Q: What surface does this nanobody cover? Its target is a glycosyl hydrolase family 32 N-terminal domain-containing protein from Candidatus Gallibacteroides avistercoris.

Target: MFKHGDWYYMFYIGFENVDLARIGVARSRDGITNWERFPANPIISPDKDQWDASACYKPFVIYDTKEKKWRLWYNGRNGSFEQIGLAIYNGEDLGFPK

Starting nanobody: EVQLVESGGGLVQAGGSLRLSCAASGRTSSIYKMGWFRQAPGKERTFVARISLYFVNIYYADSVKGRFTISRDNAKNTVYLQMNSLKPEDTAIYYCAAKLRTDTTPEYRYWGQGTQVTVSS

Computed backbone of the complex, before any changes:
């Protein structure tokens, strides 16, 4: 869970089916109740024949105040092999509805 | 429905450059990722590069790192593949593919017709 501005953000693992982990995001004003899920979740999902084809999981996020962008590290798995990926959102609001 | 149209293929000498374009049309607001794949004669189609559109994530196959650059122009719903330092081994049909936010599997759902790239030695 990560606090930024007036919001607490949770980057979490969801499953579309039993075996396919994906990453989503939600936010809350108090970090406890009334979580608002991002309408266009999942934000990170596996790709066939890629390094992350089996699952995307273990999200870790920083907001970089100097560069004004979100950096999201995550594990990708393809079969038995795991690697770390990096995804970047340029902007502060993550595209949630106002 | 989403339609993808590749362009920019052709014949080039080794060491040369080409820039491929993939124009998307239809329900483009749902596109989550776009990528380039290639298929050499008698071989399976293989991954080249991809770009995601919300959290930007760019990934290249090892064989093209440092030589190819994927980019996009959101105003035109177009993704580009700049191919530099081309080698004969890069000869293939290059396909553009797209995955929608609503897709539930890792497979790319939409594919273009392909554009031929031929690199002569």
């Amino acid at each position: 869970m990560f606090k930024h501005g007036d919001w607490y953000y949770m980057f979490y693992i969801g499953f579309e089916n039993v075996d396919l982990a994906r990453i989503g995001v939600a936010r809350s004003r108090d970090g406890i109740t009334n979580w608002e899920r991002f309408p266009a979740n999942p934000i990170i999902s596996p790709d066939k024949d890629q390094w992350d084809a089996s699952a995307c999981y273990k999200p870790f996020v920083i907001y970089d105040t100097k560069e004004k962008k979100w950096r999201l590290w995550y594990n990708g798995r393809n079969g038995s092999f795991e690697q770390i990926g990096l995804a970047i959102y340029n902007g502060e609001d993550l595209g949630f509805p106002k | 429905e989403v339609q993808l149209v590749e362009s920019g293929g052709g014949l080039v000498q080794a060491g040369g450059s080409l820039r491929l374009s993939c124009a998307a049309s239809g329900r483009t607001s749902s596109i989550y990722k776009m990528g380039w794949f290639r298929q050499a004669p008698g071989k399976e189609r293989t991954f080249v590069a991809r770009i995601s559109l919300y959290f930007v994530n760019i990934y290249y196959a090892d064989s093209v790192k440092g030589r190819f650059t994927i980019s996009r122009d959101n105003a035109k719903n177009t993704v580009y593949l700049q191919m530099n330092s081309l080698k004969p081994e890069d000869t293939a049909i290059y396909y553009c593919a797209a995955k929608l936010r609503t897709d539930t599997t890792p497979e790319y759902r939409y594919w273009g017709q392909g554009t031929q790239v031929t690199v002569s030695s």

A: It covers strands rich in hydrophobic residues and neighboring loops, including an acidic stretch. Every verdict on binding, like every structure here, comes from computation rather than measurement. Numbering is sequential along each chain, not by an antibody scheme. Mutations are in the binder, and each design builds on the incumbent, the best so far.

Q: What does Y54F do? In CDR2, Y54 lies against target F38, I43, Y89 and L94, and hydrogen-bonds to the L94 backbone.

A: The design ranks worse, and the model cannot place it reliably. Phenylalanine lacks only the hydroxyl, which suggests that the hydrogen bond matters.

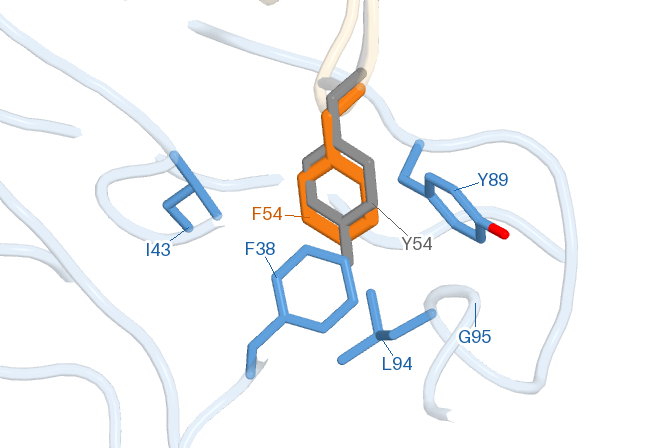
Y54F beside target F38, I43, Y89 and L94, with the old side chain gray, the new one orange and target residues blue. Throughout, dashed lines are the polar contacts of just the one model drawn; some don't hold up in repeat predictions, and the text doesn't count them.

Q: And S52I with R101N? S52 has no steady contact, while R101 in CDR3 touches target A40.

A: Predicted binding is stronger, and this becomes the incumbent. I52 grazes target I43 and I44, and N101 still touches A40. Added hydrophobic contact may help, but neither mutation can be credited alone.

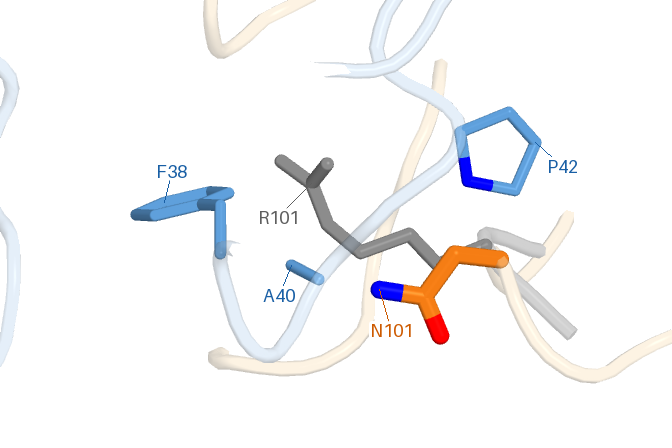
R101N near target F38, A40 and P42.

Q: What about F55H? In CDR2, F55 nestles among target F11, I43, W70, L72, A87, I88, Y89 and L94.

A: It is far less likely to bind, by the model. No dependable pose emerges, but a smaller, polar ring probably suits this hydrophobic pocket poorly.

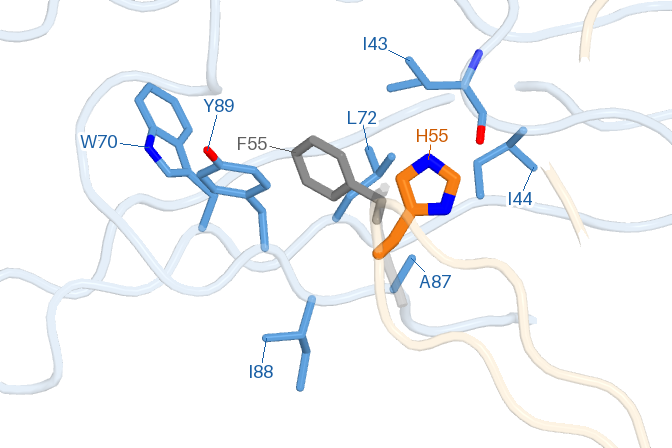
F55H laid onto the earlier design's pose, among target I43, W70, L72 and Y89.

Q: How does E107G fare? In CDR3, E107 forms a salt bridge with target K48.

A: The predicted effect is positive, so G107 is carried forward. The bridge goes, but the glycine backbone hydrogen-bonds to target D47, and binder K99 gains a salt bridge there. Extra flexibility, or less negative charge beside an acidic loop, may be responsible.

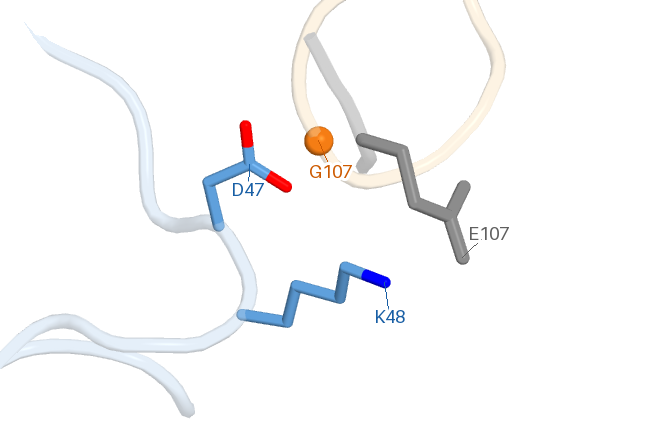
E107G beside target D47 and K48.

Q: What of K33R with I58T? In CDR1, K33 makes a salt bridge with target D47 and a hydrogen bond to Q50; binder I58 has no stable contact.

A: This ranks far worse. R33 keeps the bridge but lacks the bond to target Q50, and T58 remains unengaged. Arginine may fit poorly, or threonine may unsettle CDR2; the contacts hardly explain so large a drop.

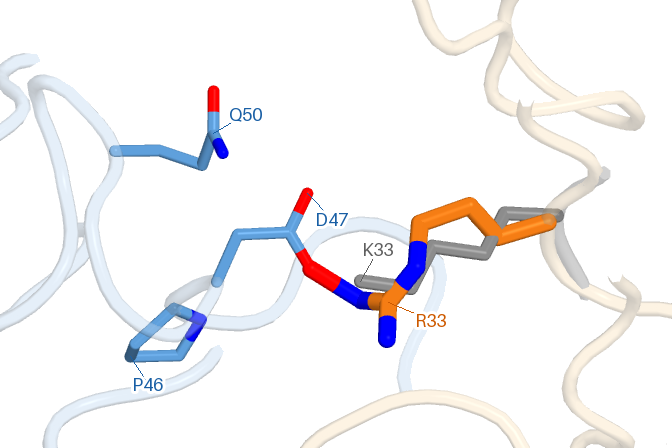
K33R near target P46, D47 and Q50.

Q: Suppose Y32W comes with Y54N? In CDR1, Y32 rests on target I43 and I44 and bonds to the S45 backbone; binder Y54 retains its original contacts.

A: Predicted binding is much weaker, with no trustworthy pose. Losing Y54 is a plausible cause, though the bulky tryptophan could contribute.

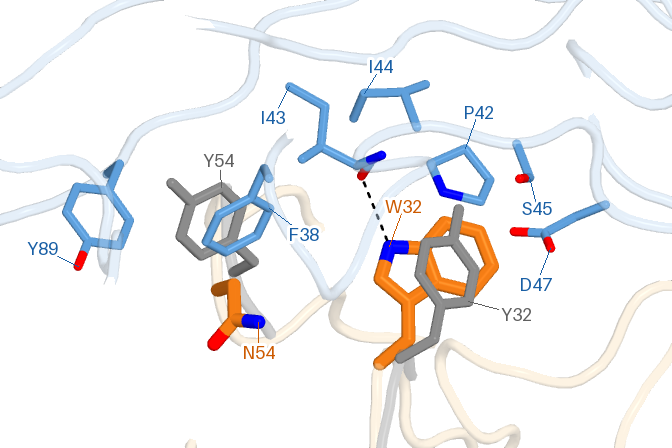
Y32W and Y54N with target F38, I43, I44, S45 and Y89.

Q: And Y32E alone, replacing the same ring on target I43 and I44?

A: The ranking is about the same, so the incumbent stays. E32 preserves the packing and backbone bond, and adds a hydrogen bond to the side chain of target S45. Elsewhere, binder K99 loses its salt bridge. Gains and losses may cancel, and the ring appears dispensable.

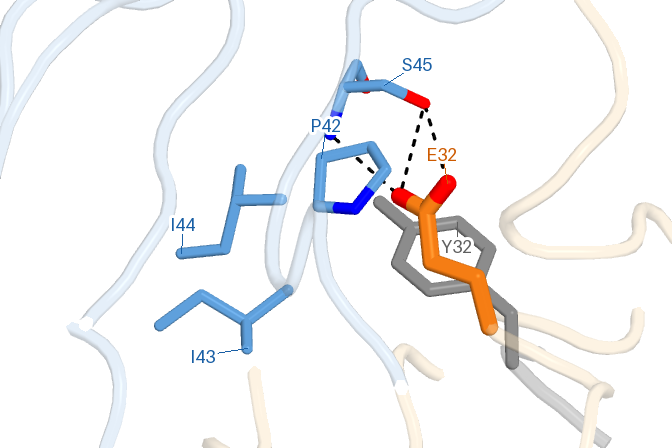
Y32E beside target I43, I44 and S45.

Q: What happens with Y54V and P106D? Y54 reaches target L94, and P106 in CDR3 leans on target K48.

A: The predicted effect is strongly negative. Valine touches only target F38 and Y89, apparently too short to fill the site. D106 bonds to the backbone of target K48 but sits near D47, where like charges may repel.

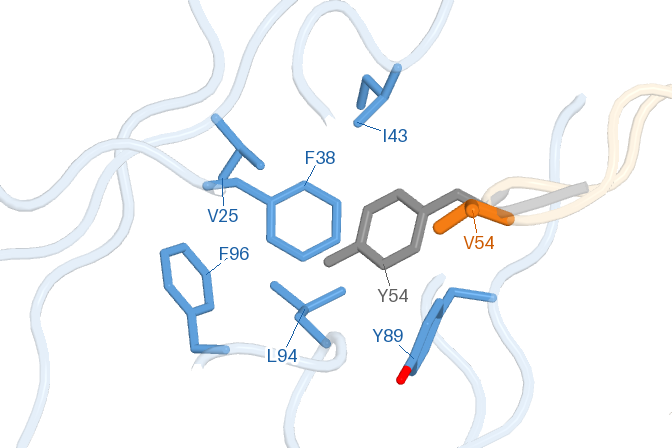
Y54V among target F38, I43, Y89 and L94.

Q: What if those same residues change through Y54L and P106T?

A: That design also ranks far worse. T106 maintains contact with target K48, while leucine loses target I43 and L94, including the backbone bond. With no charge introduced, suspicion falls mainly on position 54.

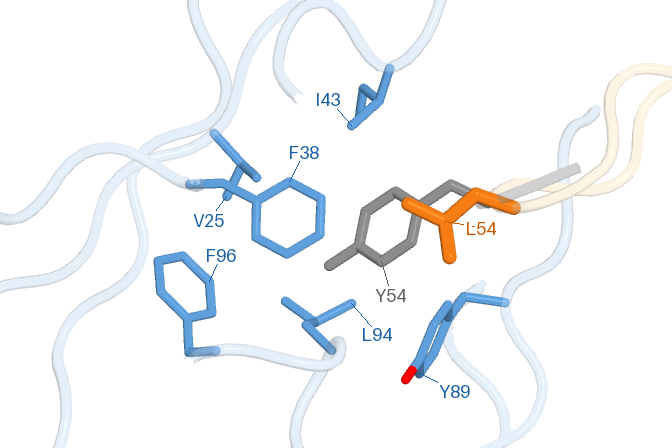
Y54L among target F38, I43, Y89 and L94.

Q: How about Y54L with Y59R? Besides Y54's site, this involves target Q50 and W51, where binder Y59 rests.

A: By the model, binding is much less likely, and the pose is uncertain. Removing both CDR2 tyrosines probably costs packing, but the share due to Y59R is unknown.

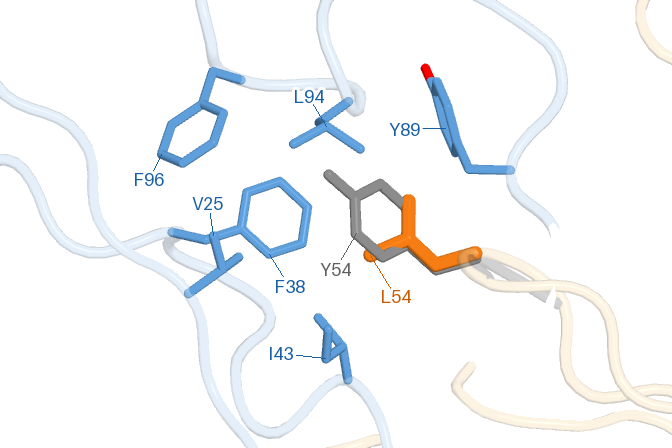
Y54L with target F38, Y89, L94 and F96.

Q: And Y32F with N101W? Y32 bonds to the backbone of target S45, and N101 touches target A40.

A: Predicted binding is far weaker, and no reliable placement results. Phenylalanine cannot supply that hydrogen bond, and tryptophan might crowd the target loop; either could matter.

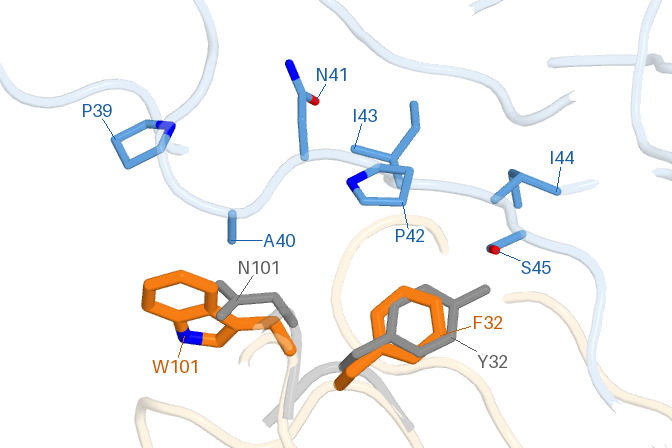
Y32F and N101W along target A40, N41, I43, I44 and S45.

Q: What does Y32E do alongside Y108R? Y32 still meets target I43, I44 and S45, while Y108 in CDR3 now lacks a steady partner.

A: It ranks better and becomes the incumbent. E32 again bonds to both backbone and side chain of target S45, and binder R50 regains a salt bridge with target D52. R108 makes no lasting contact. Since Y32E alone is neutral, Y108R seems to help, by itself or in combination, perhaps through general attraction to the acidic loop.

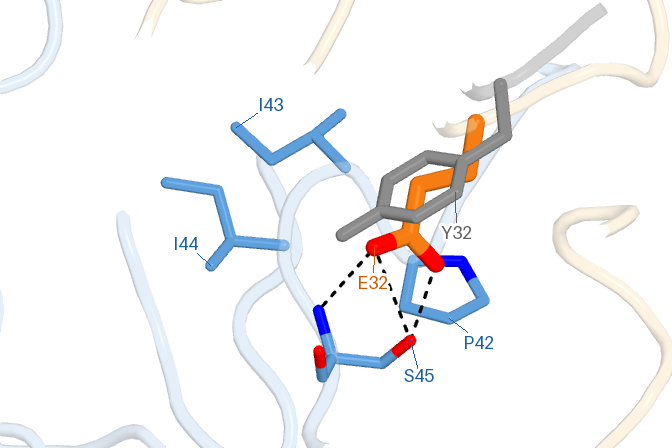
Y32E against target P42, I43, I44 and S45.

Q: What about Y54N with N101R? Y54 occupies its usual site, and N101 now touches target A40 and N41, bonding to the A40 backbone.

A: The predicted effect is large and negative. N54 reaches only target F38 and Y89, and R101 merely rests on target A40. Each position gives up packing and a hydrogen bond, so both may contribute.

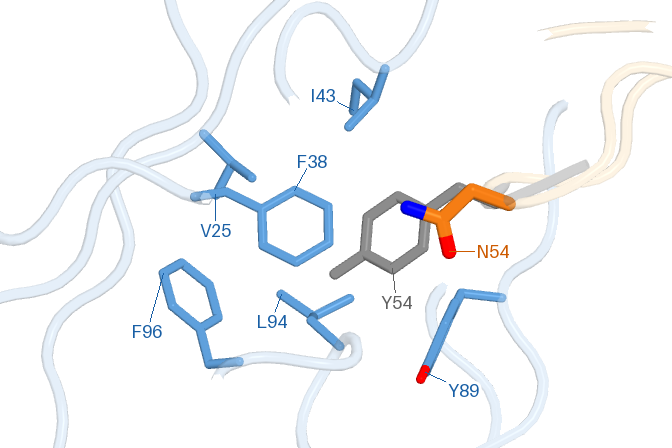
Y54N near target F38, I43, Y89 and L94.

Q: And Y54M with N101I, starting from those same contacts?

A: This ranks much worse. Methionine touches all of the tyrosine's partners but lacks its bond to target L94. I101 trades the bond to target A40 for one from its own backbone to target R22. Packing alone may be insufficient at position 54, though N101I clouds that reading.

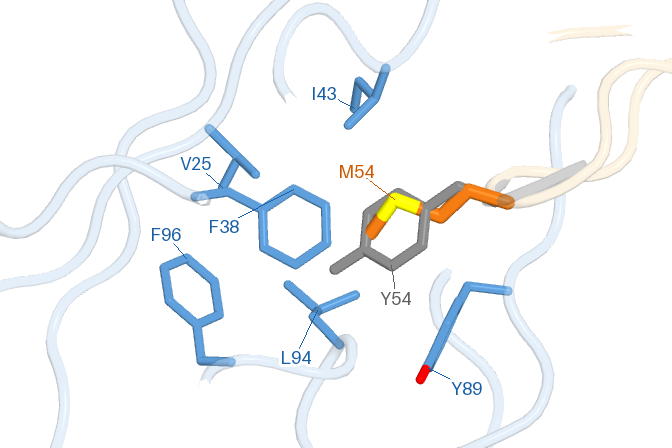
Y54M among target F38, I43, Y89 and L94.

Q: How do F55V and R109D fare? F55 sits in its hydrophobic pocket, while R109 in CDR3 now forms salt bridges with target D47 and D49 and bonds to the K48 backbone.

A: The model finds this design far less likely to bind. V55 touches only target A87, and D109 has no steady contact. An underfilled pocket and a charge reversal beside acidic residues are both plausible causes.

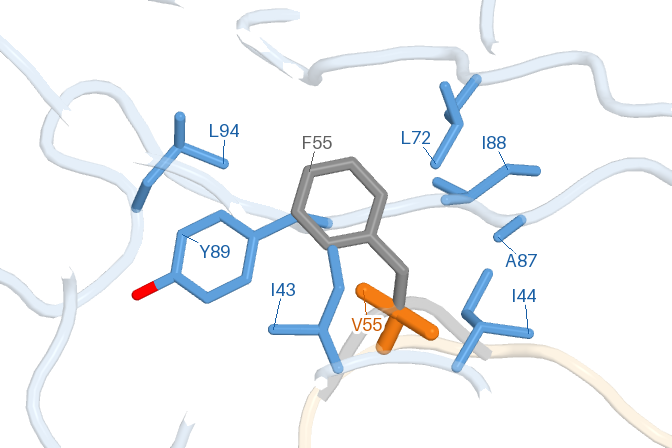
F55V among target I43, L72, A87, I88 and Y89.

Q: What of Y54L with N57S? Y54 bonds to target L94; N57 in CDR2 touches target A87 and hydrogen-bonds to W51, Y74 and the L86 backbone.

A: Predicted binding is much weaker. Leucine loses target L94, and serine keeps only the contact with target A87, probably being too short for asparagine's hydrogen bonds. Their separate costs are unresolved.

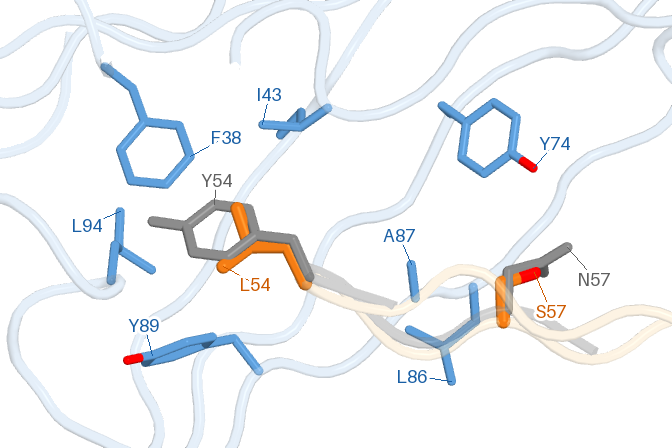
Y54L and N57S with target F38, Y74, L86, A87 and L94.

Q: And Y54R with G107N? Y54 has the same partners, and the G107 backbone bonds to target D47.

A: It ranks far below the incumbent. R54 touches just target F38 and Y89, while N107 rests on target K48 without the bond to D47. A charge likely suits the hydrophobic site poorly, and asparagine may restrict CDR3's backbone.

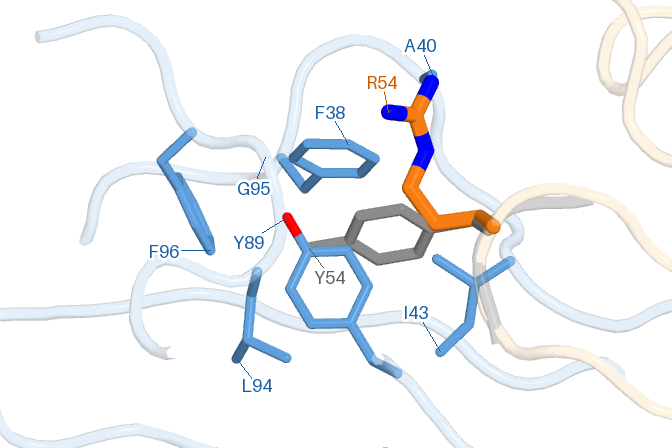
Y54R near target F38, I43, Y89 and L94.

Q: Which design is best overall?

A: The one carrying Y32E, S52I, R101N, E107G and Y108R. It ranks far better than the start, and its interface is confidently predicted.

Its sequence: EVQLVESGGGLVQAGGSLRLSCAASGRTSSIEKMGWFRQAPGKERTFVARIILYFVNIYYADSVKGRFTISRDNAKNTVYLQMNSLKPEDTAIYYCAAKLNTDTTPGRRYWGQGTQVTVSS

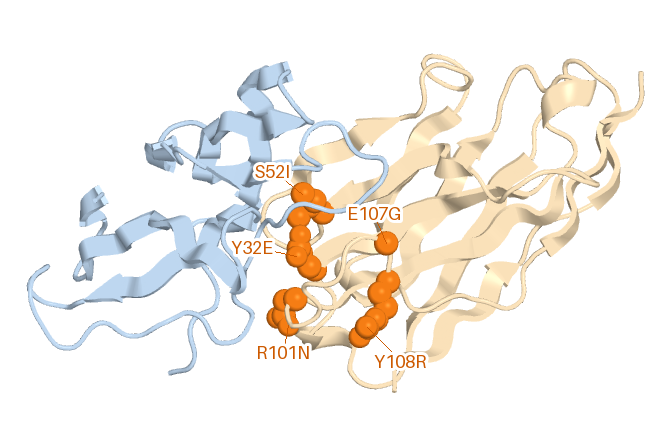
The whole final complex, with the target pale blue, the binder pale orange and side chains that differ from the start as orange spheres.

Q: So what does this target want from a binder?

A: The predictions favor an aromatic CDR2 core: tyrosine at 54, which both packs and bonds to the backbone of target L94, and phenylalanine at 55 in the hydrophobic pocket. Around it, the best design has hydrophobic I52, aromatic Y59, and hydrogen-bonding N57 and N101, though these vary only in paired mutations. At binder position 32, tyrosine and glutamate both serve, each packing while bonding to target S45.

Near the target's acidic D47, D49 and D52, the predictions favor positive charge, with K33, R50, K99 and R109 retained and R108 added, plus glycine at 107. They argue against shrinking or otherwise replacing Y54 and F55 and, less directly, against placing acidic CDR3 side chains beside that loop.